# An antibody Fv against Tritrichomonas foetus thioredoxin

Target thioredoxin: MNLDNFIDFNENKEKITEKIKSTNGLVVVDFMSPTCSDCRRLAAGLPSVVKAHPDVLFLAVDVSKVETARDDWDIQHIPDVRFYKGSAEHIATIVEGLANQVEEKIRELK

Starting Fv, numbered sequentially along each chain: VH: EVQLQQSGAEIVRSGASVKLSCAASGFDLDLYLMHWVKQRPEQGLEWIGWISTMFRLKAYAPKFQGKATMTADTSSNTAYLQLSRLTSEDTAVYFCNGFRADLSGEEIDYWGQGTTLTVSS VL: DVLMTQTPLSLPVSLGDQASISCRSSQSVQSRFGITHLEWYLQKPGQSPKLLIYKASNRYSGVPDRFSGSGSGTDFTLKISRVEAEDLGVYYCFQDFGAPFTFGGGTKLEIK

This is the structural model for those sequences.
Amino acid sequence: MNLDNFIDFNENKEKITEKIKSTNGLVVVDFMSPTCSDCRRLAAGLPSVVKAHPDVLFLAVDVSKVETARDDWDIQHIPDVRFYKGSAEHIATIVEGLANQVEEKIRELK
Amino acid sequence: EVQLQQSGAEIVRSGASVKLSCAASGFDLDLYLMHWVKQRPEQGLEWIGWISTMFRLKAYAPKFQGKATMTADTSSNTAYLQLSRLTSEDTAVYFCNGFRADLSGEEIDYWGQGTTLTVSS
Amino acid sequence: DVLMTQTPLSLPVSLGDQASISCRSSQSVQSRFGITHLEWYLQKPGQSPKLLIYKASNRYSGVPDRFSGSGSGTDFTLKISRVEAEDLGVYYCFQDFGAPFTFGGGTKLEIK
């Protein structure tokens, strides 16, 4: 399956912010780790959400690969899903949530 | 009809490698997290790890790190488990499992029928 | 690793009996938001495991209401109000709170 609106984006804060600002429309950033059980549960539903919203950009950031992410983004708990629209400042966040909550928030913010 | 069809039983010599398959039909592998589980007689069930093709992510239980390699091929809609440097401890039934949540949050859980692996001396 | 201990190992019953199976974890499998990462599976002879209960008490789709799960923290129970022949097999509890994810040792529900 080829999904153009999902990117593994294990980059520093500067590059993530640049990507957010250069994107027309909603950007959803998922700060996660593959060994986190709540992250696994979120990941079980995210493919359906990504497919349902081809006009939304999804970025996945593995905090175990981007060692500075927890400090740079002030991440207390994962998964930490943040919503952006044209600015470096997020307009919503869902922490330790499920994919249906993320999908509902996308509909609200579009 | 949704199905996970696993490859047939294997008898393999100690020291060799084997690659087990789990072919999905009736659904898109990209929508699921794929898990592998080992079952030995009298020793119960052990979680090996999970893989997501869409997210290009894997996580392994520590005891299977270096022993097991999970891969998937979206063009054939098939997940694979490779086991290396086989010993008698690897003799078991291996199950694949597909797990996802739909847009409403309902969980969907499917299992393959299992593949019996026998490691001979 | 979270050790999952099931009792009894074998539970002989007559059809129509109530059955109760216990699972204890060596540490809490409950998140700080109160979500319990505990599942129950049934494996019938010659078959793969099938999900019965997730998050300790939620019945999976298609599972009869004679099955119920309860418990929190470290102590969990699966109950079957009236055992039917299709319920026979081995029951496993499973935690997916912390990696590596682990199964209990199993409880065989069998005819007395």

Every structure and effect described here was computed, with outcomes drawn from comparing predicted interfaces rather than from measurement.

## The heavy chain around target Ala43 and Ala44

The first design, VH Leu33→Phe, was predicted to be severely damaging. The leucine had rested against target Arg40, Ala43 and Ala44. A ring may have been too bulky in these surroundings, but no reliable complex emerged to show a clash. The starting Fv remained the parent sequence.

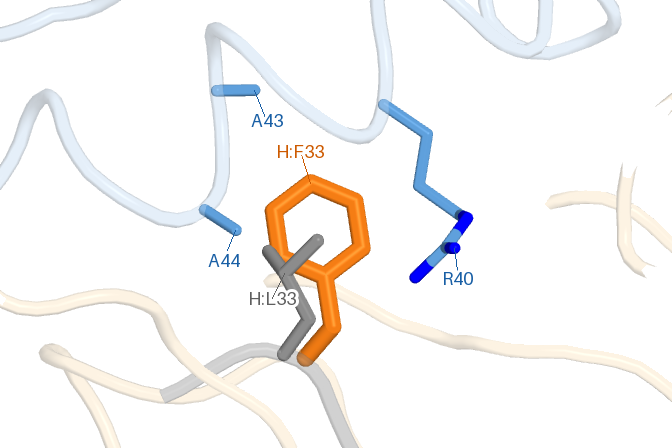
VH Leu33→Phe beside target Arg40, Ala43 and Ala44, with the old side chain gray, the new one orange and target residues blue. Throughout, dashed lines are the polar contacts of just the one model drawn; only those that persist from model to model count as bonds in the text.

VH Ala101→Pro + VL Glu39→Val was also predicted to be very harmful and was dropped. VH Ala101 had shared a backbone hydrogen bond with target Ala44, and VL Glu39 a salt bridge with target Arg41. Proline cannot donate a backbone hydrogen bond and valine has no charge, so either could be responsible; the modelled placement was too uncertain to tell.

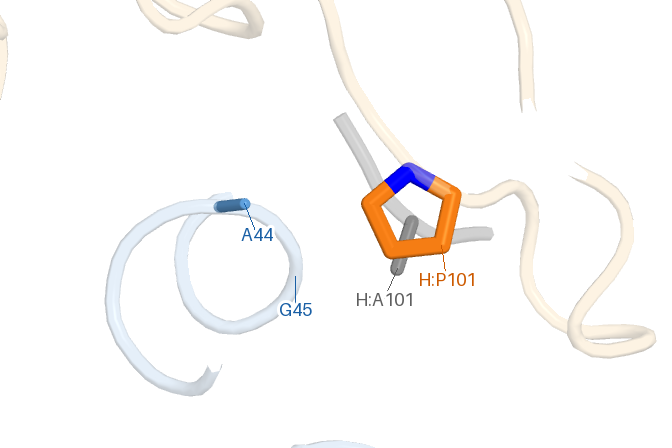
VH Ala101→Pro near target Ala44 and Gly45.

VH Ala101→Arg alone was predicted to be highly damaging, again leaving no dependable pose. A long, positive side chain plausibly fitted poorly so close to target Arg41.

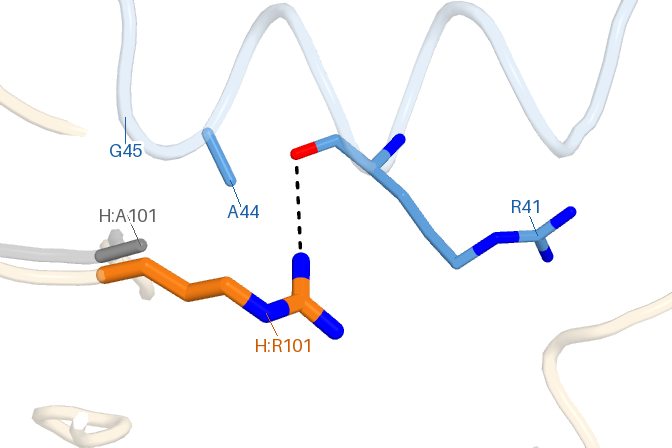
VH Ala101→Arg near target Arg41, Ala44 and Gly45.

VH Phe55→Ile was predicted to be advantageous and became the parent sequence. Isoleucine kept the ring's contacts with target Phe6, Ala43 and Pro47 but not Leu46, and VH Met54 lost target Val50. Meanwhile, VH Arg56 gained a hydrogen bond to the target Phe6 backbone and a salt bridge with Asp8. The smaller side chain may have let the loop settle differently.

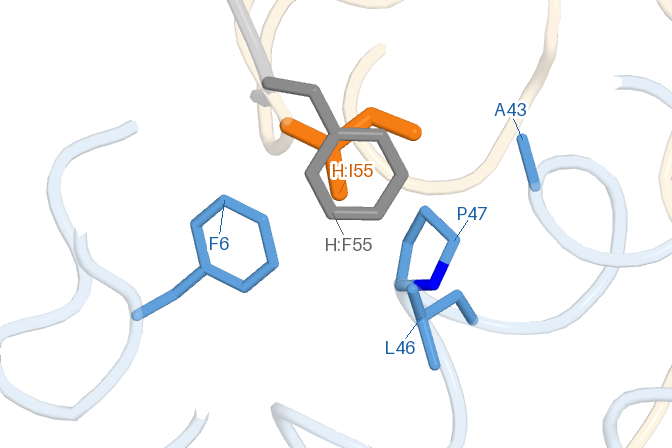
VH Phe55→Ile with target Phe6, Ala43, Leu46 and Pro47.

Next, VH Ala101→Ile + VL His37→Tyr was predicted to be helpful, and both mutations were carried forward. Isoleucine preserved the backbone bond to target Ala44 and added nonpolar packing there, suggesting that the site could take more bulk of the right kind. Tyrosine still lay against target Arg41 but hydrogen-bonded to Asp38 instead. The pair's contributions could not be separated, and the gain came despite VH Arg56 losing its salt bridge and VH Leu103 losing target Val49.

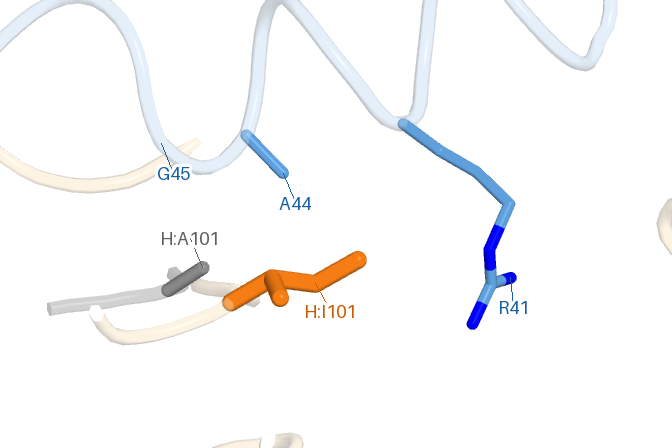
VH Ala101→Ile with target Arg41, Ala44 and Gly45.

## Side chains along the target's Ser37–Lys51 stretch

VH Leu31→Phe was predicted to be tolerated. The ring extended the leucine's contact with target Pro47 to Ser48 and Lys51, but the wider coverage brought no clear benefit, and the parent sequence stood.

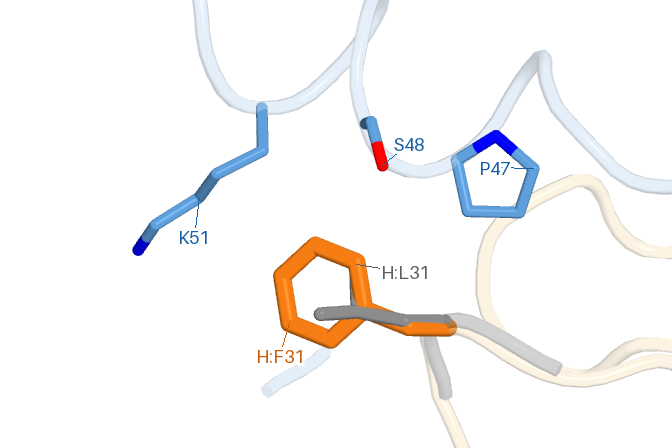
VH Leu31→Phe beside target Pro47, Ser48 and Lys51.

The prediction for VH His35→Gln was likewise harmless, and it was not adopted. Glutamine took over histidine's hydrogen bond to target Arg40, a polar role that either side chain can fill.

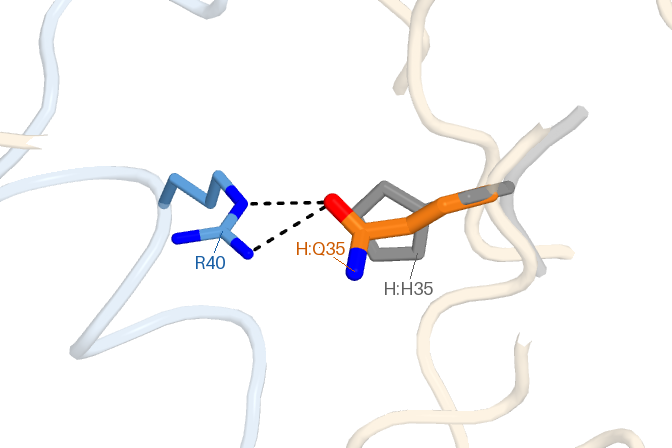
VH His35→Gln beside target Arg40.

VH Arg100→Met was predicted to be tolerated too, though not kept. Methionine gave up the hydrogen bond to target Ser48 and only grazed Ala44 and Ser48, so that bond probably contributed little.

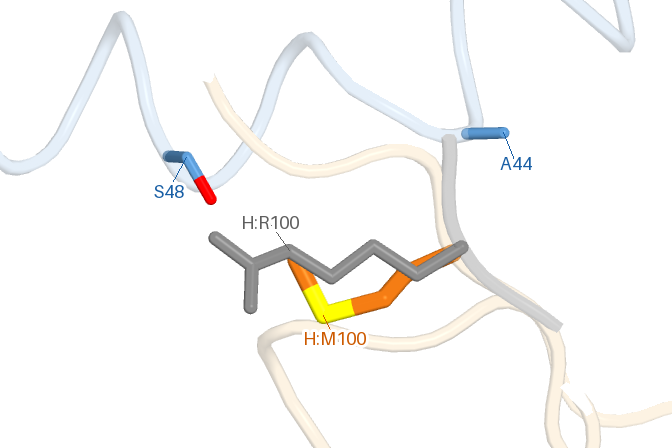
VH Arg100→Met near target Ala44 and Ser48.

VL Phe97→Glu was predicted to be harmless and left the parent sequence in place. Both residues bonded to target Ser37 through their own backbone, which may explain why such different side chains were interchangeable.

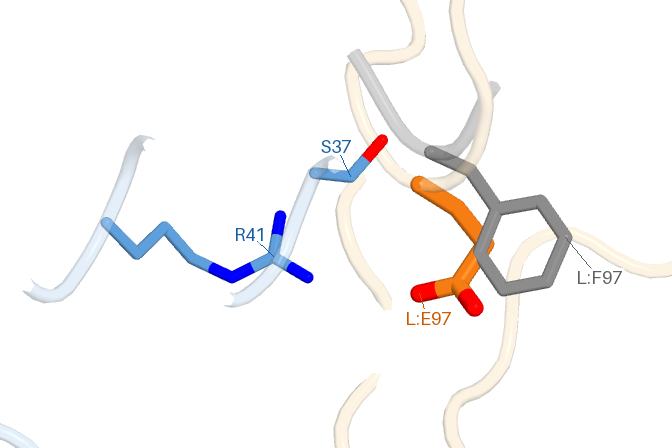
VL Phe97→Glu near target Ser37 and Arg41.

## The target's N-terminus and the interface rim

VH Asp30→Ser + VH Met54→Phe was predicted to be harmful and was set aside. Serine, like aspartate, only brushed target Met1 and Pro47, while phenylalanine kept methionine's contacts with target Leu3 and Pro47 and added Val50. These contacts did not account for the decline.

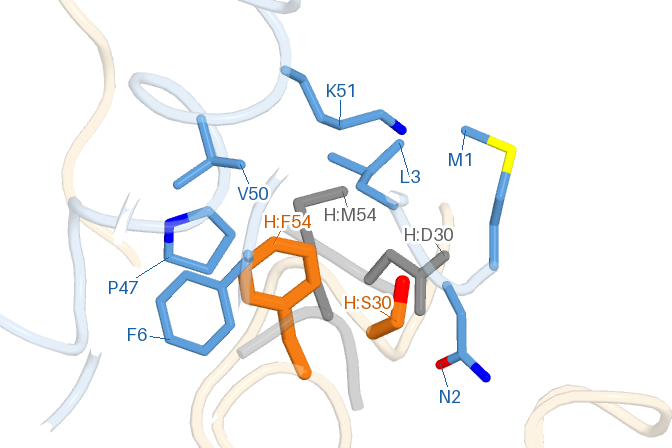
VH Met54→Phe + VH Asp30→Ser with target Met1, Asn2, Leu3, Phe6, Pro47, Val50 and Lys51.

Together, VH Asp30→Gly + VH Leu31→Ile + VH Leu103→Val + VL Lys55→Tyr were predicted to be tolerated. Glycine removed only glancing contacts, and isoleucine stayed on target Pro47. Valine traded packing on target Glu103 for a backbone bond to Asn100. Tyrosine packed and hydrogen-bonded with target Arg41, which lysine had hardly reached, while VL Phe97 lost its bond to target Ser37. Gains and losses may have cancelled, and none of the mutations was retained.

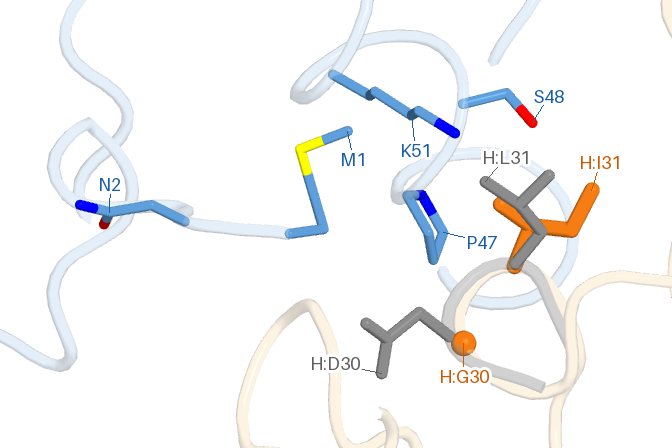
VH Leu31→Ile + VH Asp30→Gly with target Met1, Asn2, Pro47, Ser48 and Lys51.

VH Leu103→Asp + VH Glu107→Asp was predicted to be harmless, with no change of parent sequence. VH Asp103 made the same backbone bond to target Asn100 as valine had, and the shorter VH Asp107 kept the salt bridge to target Arg41. Elsewhere, bonds to target Ser37 and Ser48 disappeared, while one to the Met1 backbone formed.

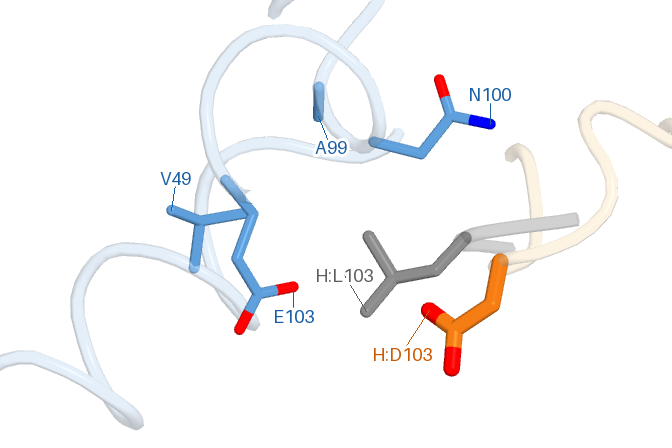
VH Leu103→Asp near target Val49, Ala99, Asn100 and Glu103.

## The target's Leu3–Pro47 patch and the light-chain face

VH Asp30→Ser + VH Leu33→Phe + VH Met54→Phe + VH Ile55→Leu was predicted to be advantageous and became the parent sequence. VH Phe54 now spread across target Leu3, Phe6, Leu46, Pro47 and Val50, a hydrophobic patch well suited to a ring. VH Leu55 held only target Ala43, releasing Phe6 and Pro47. VH Ser30 packed against target Met1, and VH Phe33 met the same residues as the leucine before it. VH Arg56 regained its salt bridge with target Asp8, while VH His35 lost its bond to target Arg40.

All but VH Ile55→Leu had appeared in designs that fared worse. Leucine may have made room for the neighbouring ring, but no variant isolated that effect.

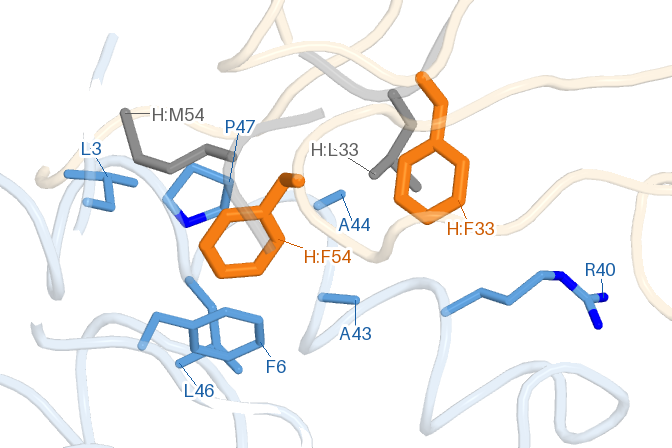
VH Met54→Phe + VH Leu33→Phe with target Leu3, Phe6, Arg40, Ala43, Ala44, Leu46 and Pro47.

VH Arg56→Leu + VL Lys55→Phe + VL Asp96→Glu + VL Phe97→Met was predicted to be damaging and was discarded. Leucine could not maintain the salt bridge with target Asp8. Phenylalanine kept the packing on target Arg41 without lysine's like charge. VL positions 96 and 97 retained their backbone bonds to target Arg40, but methionine lost the ring's contact with target Ser37. VH Phe33 also slipped off target Arg40, so several losses may have shared the blame.

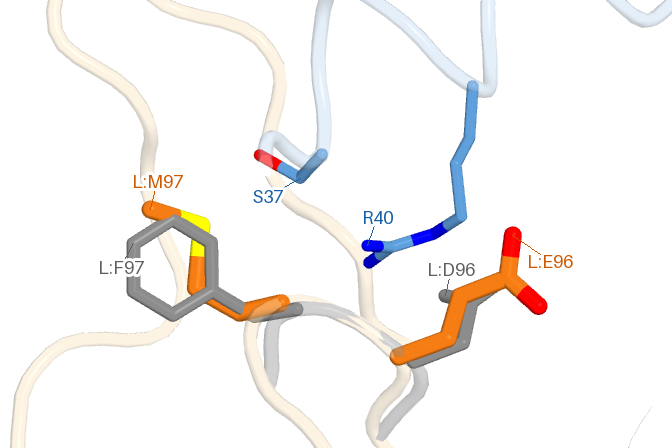
VL Phe97→Met + VL Asp96→Glu beside target Ser37 and Arg40.

Another design, VH Ser30→Ile + VH Leu55→Thr + VL Arg32→Lys + VL Tyr37→Asp, was predicted to be harmful and was not kept. Isoleucine packed on target Leu3 rather than Met1, and threonine barely reached Ala43. Lysine lost arginine's hydrogen bond to target His77 and salt bridge with Glu96. Aspartate paired with target Arg41 and bonded to Ser37, but gave up tyrosine's packing and its bonds to Asp38. The new salt bridge apparently could not offset the combined losses.

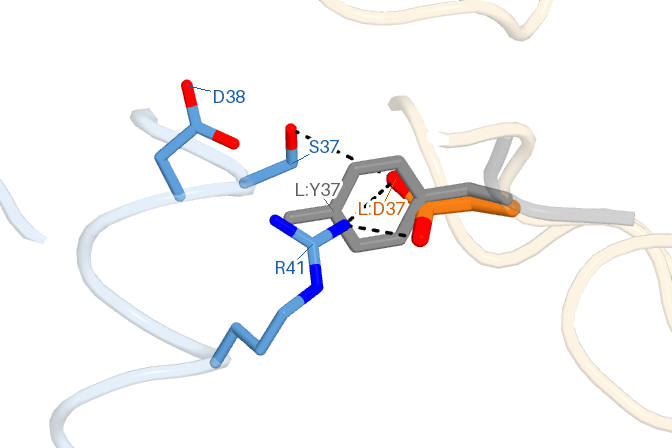
VL Tyr37→Asp with target Ser37, Asp38 and Arg41.

VH Phe54→Val was predicted to be severely damaging and was rejected. Valine still touched target Leu3 and Pro47 but fell short of Phe6, Leu46 and Val50. Although VH Leu55 picked up target Phe6 and Pro47, the result suggested that this arrangement depended on a large side chain filling the patch.

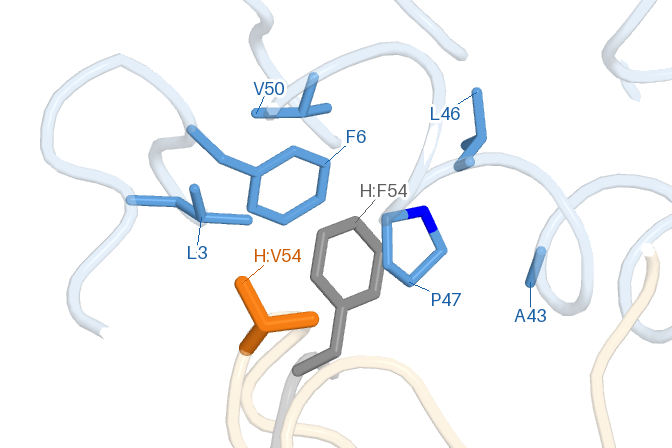
VH Phe54→Val with target Leu3, Phe6, Ala43, Leu46, Pro47 and Val50.

## The whole interface

The best design carried VH Asp30→Ser + VH Leu33→Phe + VH Met54→Phe + VH Phe55→Leu + VH Ala101→Ile + VL His37→Tyr. Its interface was modelled with confidence and predicted to be far better than the starting one.

Final sequence: VH: EVQLQQSGAEIVRSGASVKLSCAASGFDLSLYFMHWVKQRPEQGLEWIGWISTFLRLKAYAPKFQGKATMTADTSSNTAYLQLSRLTSEDTAVYFCNGFRIDLSGEEIDYWGQGTTLTVSS VL: DVLMTQTPLSLPVSLGDQASISCRSSQSVQSRFGITYLEWYLQKPGQSPKLLIYKASNRYSGVPDRFSGSGSGTDFTLKISRVEAEDLGVYYCFQDFGAPFTFGGGTKLEIK

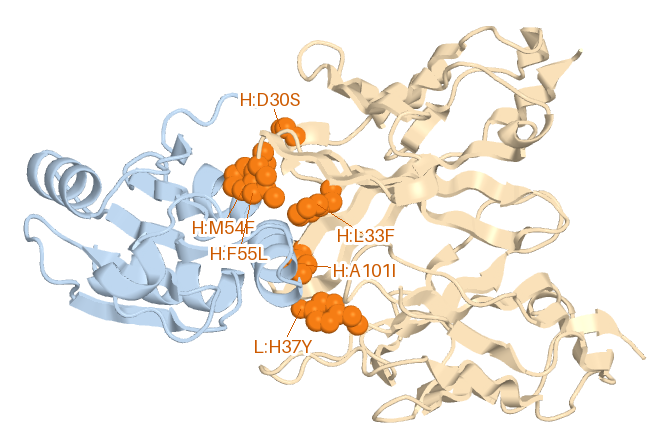
The final complex, with the target pale blue, the binder pale orange and side chains that differ from the start as orange spheres.

The predictions favored hydrophobic coverage of target Leu3, Phe6, Leu46, Pro47 and Val50, with phenylalanine at VH 54 beside leucine at VH 55. Over target Ala44, they favored nonpolar VH Phe33 and VH Ile101, the latter keeping its backbone bond. Both rings paid off only within a combination, so they are best kept with their neighbours.

The favored polar contacts, whose individual value was not isolated, were VL Tyr37 with target Ser37 and Asp38, an acid at VH 107 with target Arg41, VL Arg32 with target His77 and Glu96, and VH Arg56 with target Asp8. VH 31, 35, 100 and 103 and VL 97 accepted substitutions when tested. The predictions argued against shrinking VH Phe54, placing arginine at VH 101, or combining proline there with loss of the acid at VL 39.